The target was a DUF7667 family protein from Bacillales.

Target sequence: MSMVAIHKIHRQLAFYTLMCTDVKGNMIIGEAEMKLIMPLLKDNLLLVFNNDSLKALSFMAYEMGDTEWHMDICEKLDALEASLL

Starting minibinder sequence: GAKRRRKLEKRIIALKFYKRVIERLLEIVENAFKGVQAAIAEAAGEDSPGDVILFQLFAEFLQDLINELKKLLKQVEELIKELEEKVEAEDD

Predicted starting complex, target first:
């Protein structure tokens, strides 16, 4: 059983989604709302891509026996997670 | 030595794979950007100003994403070049 880590970007997206929803449950998204949400969508895509790419590189370094590079990549993964919490 | 050279060569191979992944994502986003620009032109021709505004916001998002991916690609290319220069120095 796995635990899902909720990243700051995901909390912000949930908050803005709620704020764009009226009392009847309709989502109302205009220009002002899009300007708030779109940067978070970009940040989320880059976060997921960078995280998955670094994990793939980490696995390659581990399989190659390149412990130094493997550890360097793991440090970058840790920094990525810390910078976005 | 020969052991260090082989290690650097393996890092280069892994990074070239990563570079190809970035390039494919960039191609997808650039194609999406071109499609959105065409949609803007169509919406303007149909006198749909609300659609034009929303598509323009999406195009801005795609342009920003393209710029970030190009920065990442350049960083990976520079690292590969740096490692290739180190491998050349080990040939002697």
């Amino acid at each position: 059983m796995s635990m899902v880590a909720i990243h700051k970007i995901h909390r912000q997206l949930a908050f803005y989604t709620l704020m764009c929803t009226d009392v009847k449950g309709n989502m109302i998204i205009g220009e002002a709302e899009m300007k708030l949400i779109m940067p978070l969508l970009k940040d989320n895509l880059l976060l997921v891509f960078n995280n998955d790419s670094l994990k793939a590189l980490s696995f390659m370094a581990y399989e190659m026996g390149d412990t130094e590079w493997h550890m360097d990549i793991c440090e970058k993964l840790d920094a990525l997670e810390a910078s976005l919490l | 030595g020969a052991k260090r050279r082989r290690k650097l060569e393996k890092r280069i191979i892994a990074l070239k794979f990563y570079k190809r992944v970035i390039e494919r994502l960039l191609e997808i986003v650039e194609n999406a950007f071109k499609g959105v620009q065409a949609a803007i032109a169509e919406a303007a021709g149909e006198d749909s100003p609300g659609d034009v505004i929303l598509f323009q916001l999406f195009a801005e998002f795609l342009q920003d994403l393209i710029n970030e991916l190009k920065k990442l690609l350049k960083q990976v290319e520079e690292l590969i070049k740096e490692l290739e220069e180190k491998v050349e120095a080990e040939d002697d």

All structures and changes in binding described here were computed, and none was checked by measurement.

The first trial gave the binder Tyr18Gln and Leu69Phe, and this variant was predicted to outperform the starting design. On the binder's first helix, Tyr18 had lain against the target's Phe49, Ser53 and Leu57, whereas Gln18 kept only Leu57. On the second helix, Leu69 had merely grazed target Leu46, but Phe69 reached target Phe49, perhaps supplying the aromatic partner lost with the tyrosine. Both substitutions entered the working design.

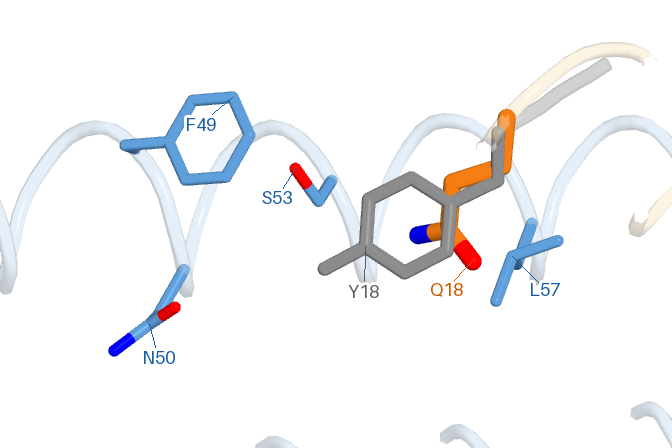
Tyr18Gln near target Phe49, Ser53 and Leu57, with the old side chain in gray, the new one in orange and target residues in blue. Here and below, any dashes link polar atoms that lie close in one sampled model; the text goes by what most predictions agree on, which may be fewer bonds.

In simulations of the complex, the Lys10Ile and Leu54Ile variant was predicted to bind less favorably than the working design. Ile10 met target Met64 as the lysine had, and Ile54 sat more firmly against target Gly30 and Met34, but binder Leu65 lost target Leu46. Isoleucine branches close to the backbone and suits helices less well than either original residue, which may have contributed.

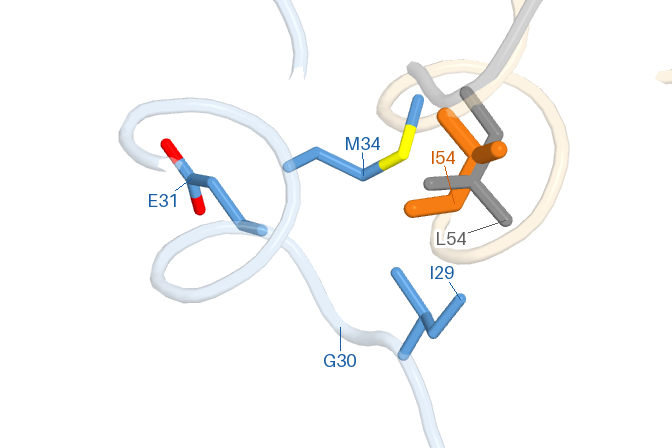
Leu54Ile beside target Gly30, Glu31 and Met34.

Relative to the working design, Phe61Trp was expected to bind better. The tryptophan, on the second helix, preserved the phenylalanine's contacts with target Met38, Leu41 and Lys42 and added a hydrogen bond to the Met38 backbone. Its ring carries an NH donor that phenylalanine lacks, a likely source of the gain. Binder Gln18 also formed a hydrogen bond to the backbone of target Ser53. Trp61 was carried forward.

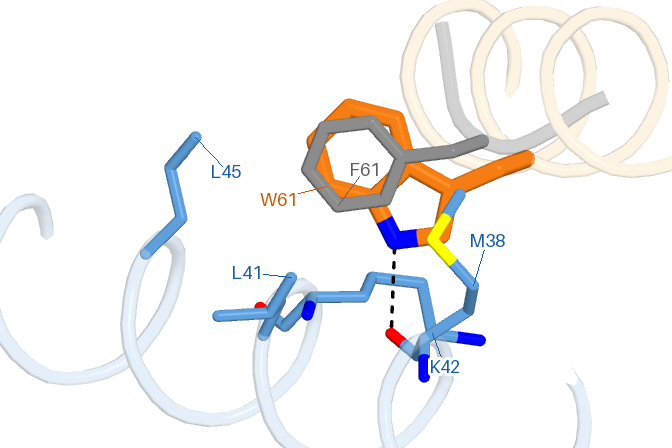
Phe61Trp among target Met38, Leu41, Lys42 and Leu45.

Following Lys10Ile, Leu57Thr and Leu65Met, predicted affinity turned out much lower. Binder Leu57 had rested against target Glu31 and Lys35, and the shorter, more polar threonine met Met34 instead. Met65 added target Lys42 to Leu45 and Leu46, while Ile10 stayed on target Met64. Uncovering the carbon stems of Glu31 and Lys35 may have been costly, but no substitution could be blamed individually.

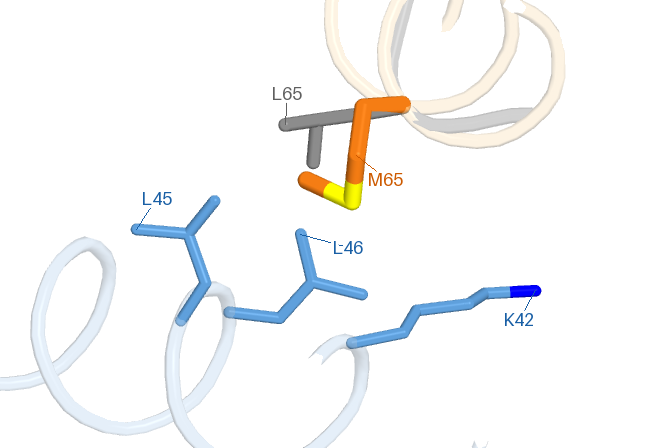
Leu65Met near target Lys42, Leu45 and Leu46.

A binder carrying Ala14Leu, Leu15Phe and Glu68Asp was predicted to fall far short of the working design. Its position on the target could not be modelled reliably, leaving only the old contacts as clues. Ala14 had nestled against target Met60 and Trp69, Leu15 against target Leu57 and Trp69, and binder Glu68 against target Leu46. Enlarging neighbors that both faced Trp69 could have forced the helix away.

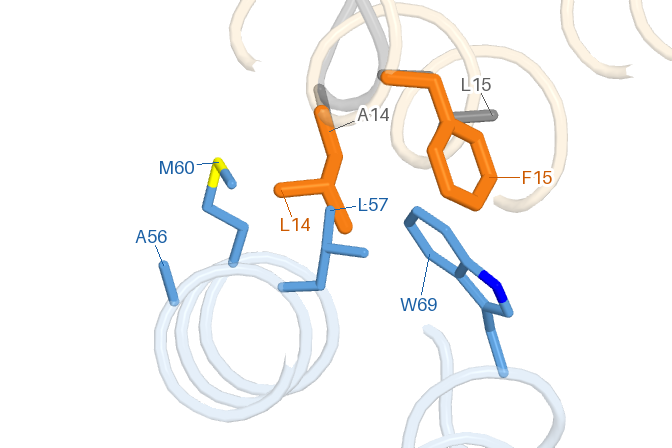
Ala14Leu and Leu15Phe laid onto the earlier design's pose, beside target Leu57, Met60 and Trp69.

With Asp64Glu and Leu72Phe, the modelled complex was about as favorable as before. The longer Glu64 made a salt bridge with target Lys42, which the aspartate had only brushed, and Phe72 took over the leucine's contact with target Phe49. Exposed salt bridges often gain little, because water already stabilizes both charges. Neither substitution was kept.

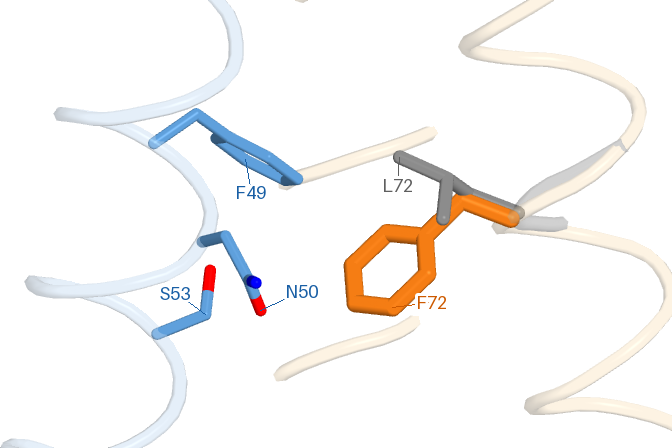
Leu72Phe beside target Phe49, Asn50 and Ser53.

Gln37Leu was expected to leave binding about the same. Neither side chain at this position on the first helix made lasting contact with the target, so the added hydrophobicity had no evident partner. The working design kept its glutamine.

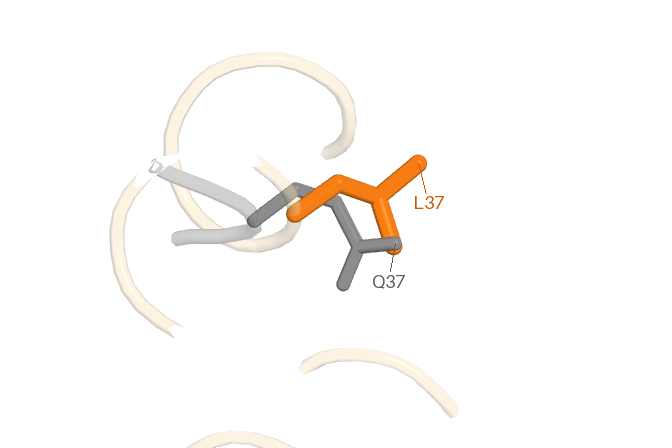
Gln37Leu, with no target residue close enough to be drawn.

Computed affinity after Glu68Gly and Leu83Asn came out lower. Glycine gave up most of binder Glu68's contact with target Leu46, while position 83 lay away from the interface. Contacts also shifted elsewhere: binder Arg4 gained a salt bridge with target Glu68, but binder Leu15, Ile53 and Phe58 lost target Leu57, Glu31 and Met38, respectively. Glycine and asparagine both form helices poorly, so the second helix may have loosened.

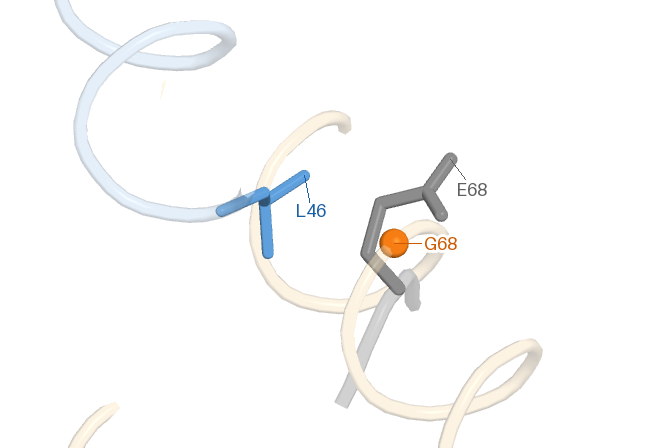
Glu68Gly next to target Leu46.

The next trial introduced Ile22Glu and Phe58Trp, a pair predicted to roughly match the working design. Glu22 still touched target Phe49, presumably through its carbon stem, and Trp58 still touched target Met38. Unlike the tryptophan at binder position 61, this one gained no hydrogen bond. The pair was not retained.

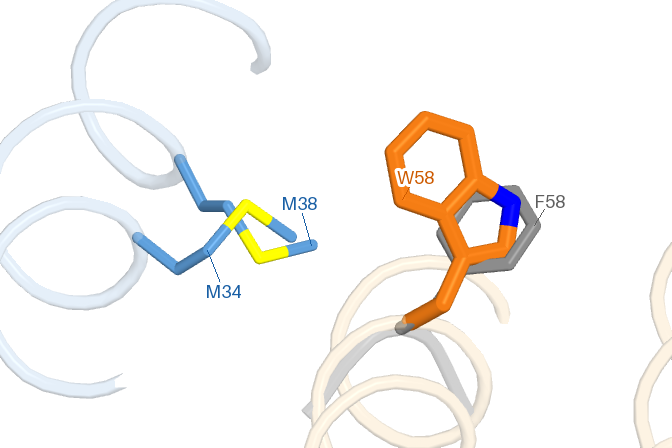
Phe58Trp beside target Met34 and Met38.

In simulation, the variant with Ile28Lys, Ile53Arg, Leu72Met and Asp91Arg was predicted to bind more favorably than the working design. Binder Ile53 had simply leaned on target Glu31, whereas Arg53 formed a salt bridge with it. Met72 maintained contact with target Phe49, Lys28 and Arg91 had no steady partner, and binder Leu65 lost target Leu46. The new charge pair was a plausible explanation, although it was not tested alone. All four substitutions were adopted.

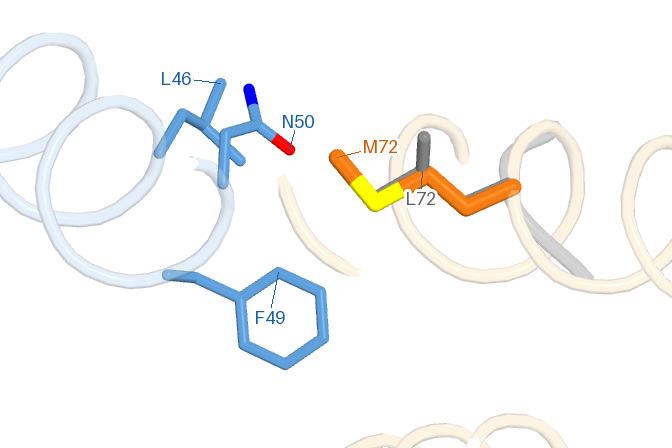
Leu72Met near target Leu46, Phe49 and Asn50.

Compared with this new working design, the variant with Gln18Lys, Leu54Arg and Asp64Tyr was expected to bind far worse. Lys18 lost the glutamine's hydrogen bond to the target Ser53 backbone and scarcely reached Ser53 or target Leu57. Arg54 retained target Met34 but lost Glu31, despite their opposite charges, and Tyr64 settled against target Lys42. Placing unpaired charges near hydrophobic target residues may have added to the cost.

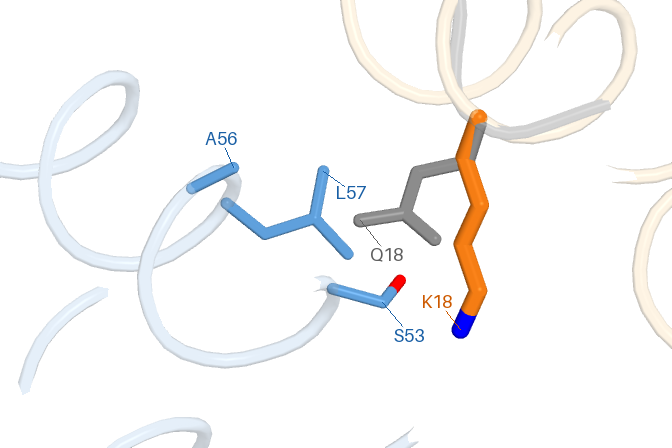
Gln18Lys near target Ser53, Ala56 and Leu57.

With Asp64Tyr alone, predicted affinity was lower. The tyrosine made fuller contact with target Lys42 than the aspartate had, but removed a negative charge from beside that lysine. Since glutamate had been tolerated here in an earlier pair, charge may have mattered more than contact area. The milder loss also suggested that the other substitutions had contributed to the previous trial's result.

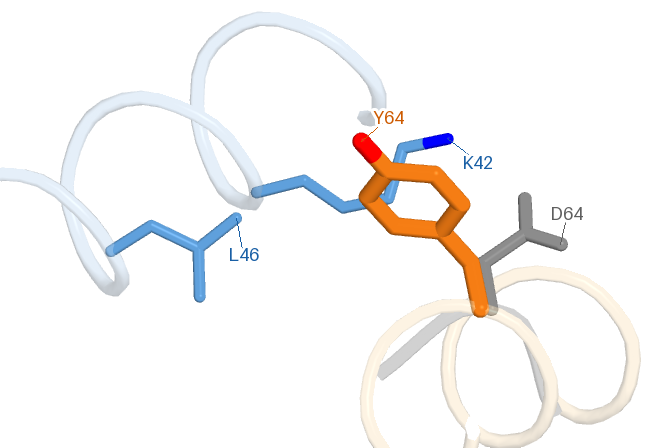
Asp64Tyr near target Lys42 and Leu46.

A binder with Lys10Arg, Met72Phe and Glu88Ala was expected to perform about as well as the working design. Arg10 preserved the contact with target Met64, Phe72 touched target Asn50 as well as Phe49, and position 88 stayed clear of the target. Binder position 72 thus appeared to accept several hydrophobic side chains. The working design was unchanged.

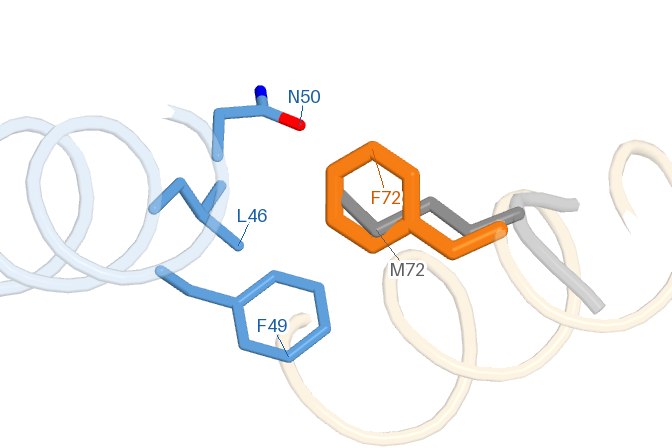
Met72Phe beside target Leu46, Phe49 and Asn50.

When Arg11Lys, Ala14Pro, Leu57Ile and Trp61Arg were combined, modelled binding was far less favorable. No dependable arrangement of the complex emerged. Binder Arg11 had formed salt bridges with target Asp66 and Glu68, while binder Ala14, Leu57 and Trp61 had all fitted against the target. Proline tends to break helices, and arginine would have put a positive charge near target Lys42, so there were several possible causes.

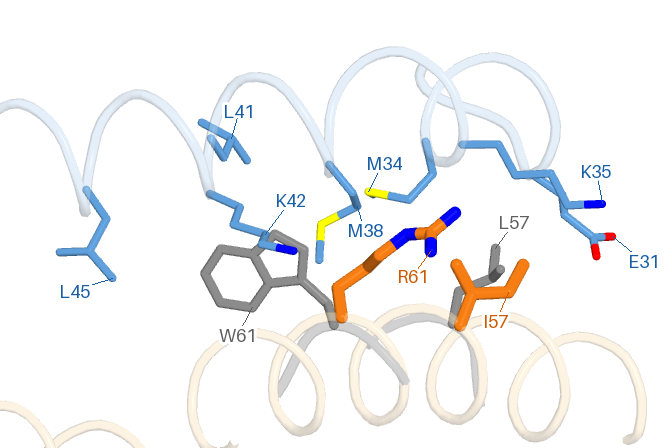
Trp61Arg and Leu57Ile facing target Glu31, Lys35, Met38, Leu41 and Lys42.

Arg11Lys with Leu65Met was predicted to bind much worse than the working design. Lys11 still touched target Trp69 but lost the salt bridges to target Asp66 and Glu68, and binder Leu15 slipped off target Leu57 and Trp69. Arginine's longer reach and broad charged tip may have been needed to span the acidic pair. Met65 added target Lys42 and Leu46 to Leu45, yet it had also featured in an earlier large loss and could have shared the blame.

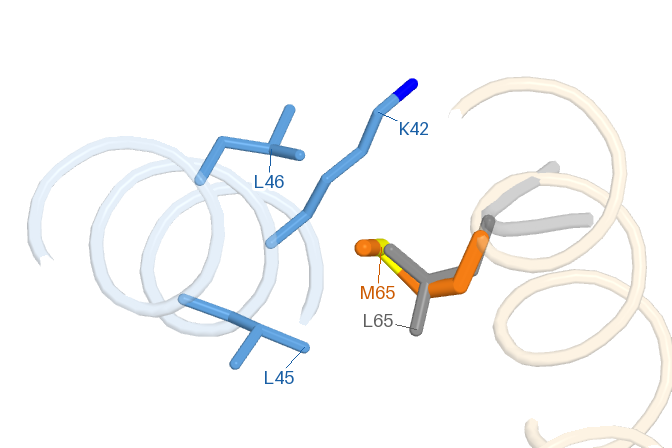
Leu65Met alongside target Lys42, Leu45 and Leu46.

After Leu15Tyr, Phe17Val, Trp61Ser and Phe69Met, computed affinity was lower. Tyr15 gained a hydrogen bond to target Trp69, but Val17 no longer reached target Met60 and binder Met69 lost target Phe49. Ser61 retained only target Met38, without the backbone hydrogen bond. Removing aromatic rings from both helices likely cost more than the tyrosine returned.

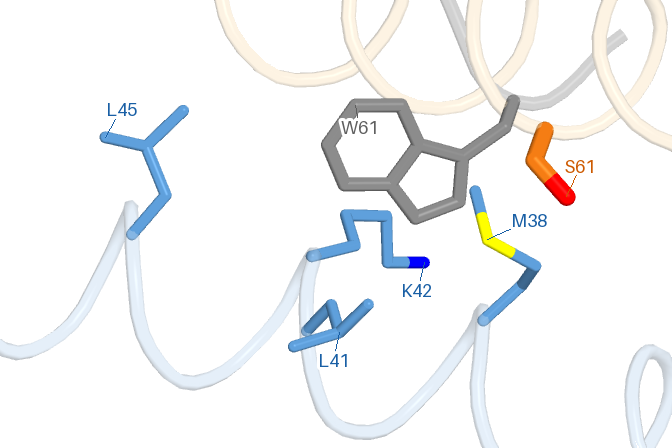
Trp61Ser among target Met38, Leu41, Lys42 and Leu45.

The combination of Lys10Gln, Arg11Lys, Gln18Asn and Leu57Phe was predicted to underperform the working design by a wide margin. Gln10 stayed on target Met64, but Lys11 again lacked the salt bridges, and the shorter Asn18 lost the hydrogen bond to target Ser53. Binder Phe57 kept target Lys35 and exchanged Glu31 for Met38. Even substitutions within a chemical class seemed to disrupt interactions that depended on reach.

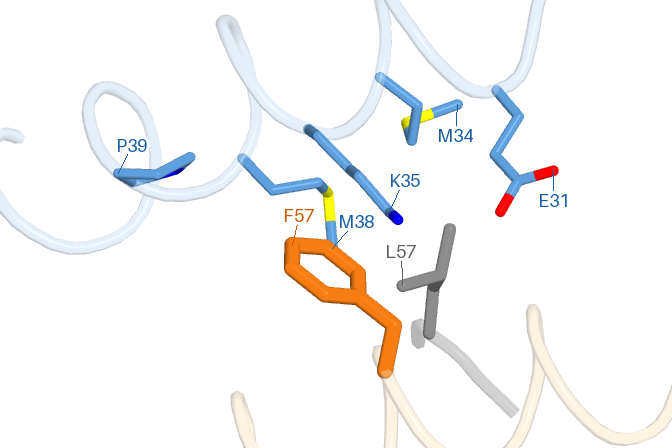
Leu57Phe near target Glu31, Met34, Lys35 and Met38.

Simulations of the Arg11Leu and Ala14Phe variant predicted far less favorable binding. They yielded no trustworthy placement of the binder. Leucine could not have replaced the arginine's salt bridges, and phenylalanine probably overfilled the alanine's space against target Met60 and Trp69.

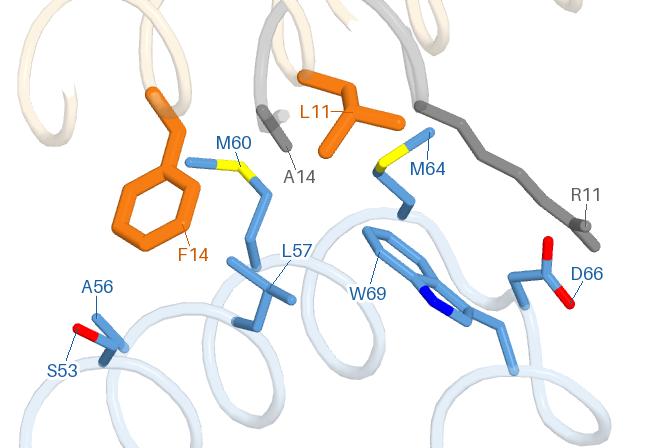
Ala14Phe and Arg11Leu near target Leu57, Met60, Asp66 and Trp69.

Relative to the working design, the variant with Lys10Arg, Leu25Ala and Leu54Met was expected to bind better. Each position kept its target partners: Met64 for Arg10, Phe49 for Ala25, and Glu31 and Met34 for Met54. Binder Leu65 gained target Lys42 and Leu46. The smaller alanine or flexible methionine might have let the helices settle differently, but the contacts did not establish a cause. All three substitutions were kept.

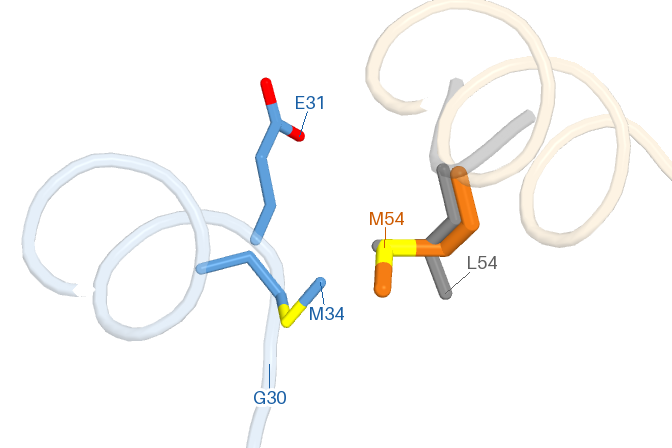
Leu54Met beside target Gly30, Glu31 and Met34.

This variant was the best overall, with a confidently modelled interface and far better predicted binding than the start. It carried Lys10Arg, Tyr18Gln, Leu25Ala, Ile28Lys, Ile53Arg, Leu54Met, Phe61Trp, Leu69Phe, Leu72Met and Asp91Arg.

Final sequence: GAKRRRKLERRIIALKFQKRVIERALEKVENAFKGVQAAIAEAAGEDSPGDVRMFQLFAEWLQDLINEFKKMLKQVEELIKELEEKVEAERD

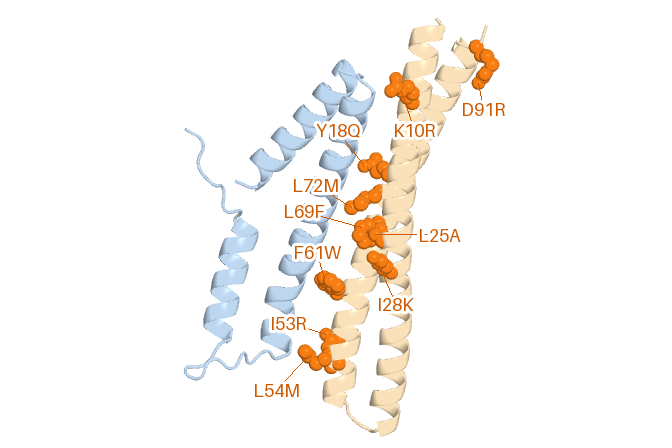
The whole final complex, with the target in pale blue, the binder in pale orange and side chains that differ from the start as orange spheres.

On the binder's first helix, the predictions favored Lys7 and Arg11 facing target Asp66 and Glu68, a small Ala14 against target Met60 and Trp69, and hydrophobic Leu15 and Phe17 alongside. Gln18 was retained, although its contacts did not persist in the final model. Target Phe49 was surrounded by nonpolar side chains from both helices, at binder positions 21, 22, 25, 69 and 72, with some latitude at 22 and 72.

On the second helix, the best-supported choice was Trp61, which combined hydrophobic contact with a hydrogen bond to the target Met38 backbone. The predictions also favored leucines at binder positions 57 and 65, Met54 against target Met34, an acidic residue at 64 near target Lys42, and binder Glu68 against target Leu46. Arg53 complemented target Glu31, though it lay close to the like charge of target Lys35.

The predictions argued against tyrosine at binder position 64, helix-breaking residues at the interface, and stripping away its aromatic rings. Every variant that replaced binder Arg11, Ala14, Leu57 or Leu65 was predicted to bind far worse, although always in company with other substitutions. Overall, the predictions favored preserving those residues and matching the target's shape and charge over simply adding contacts.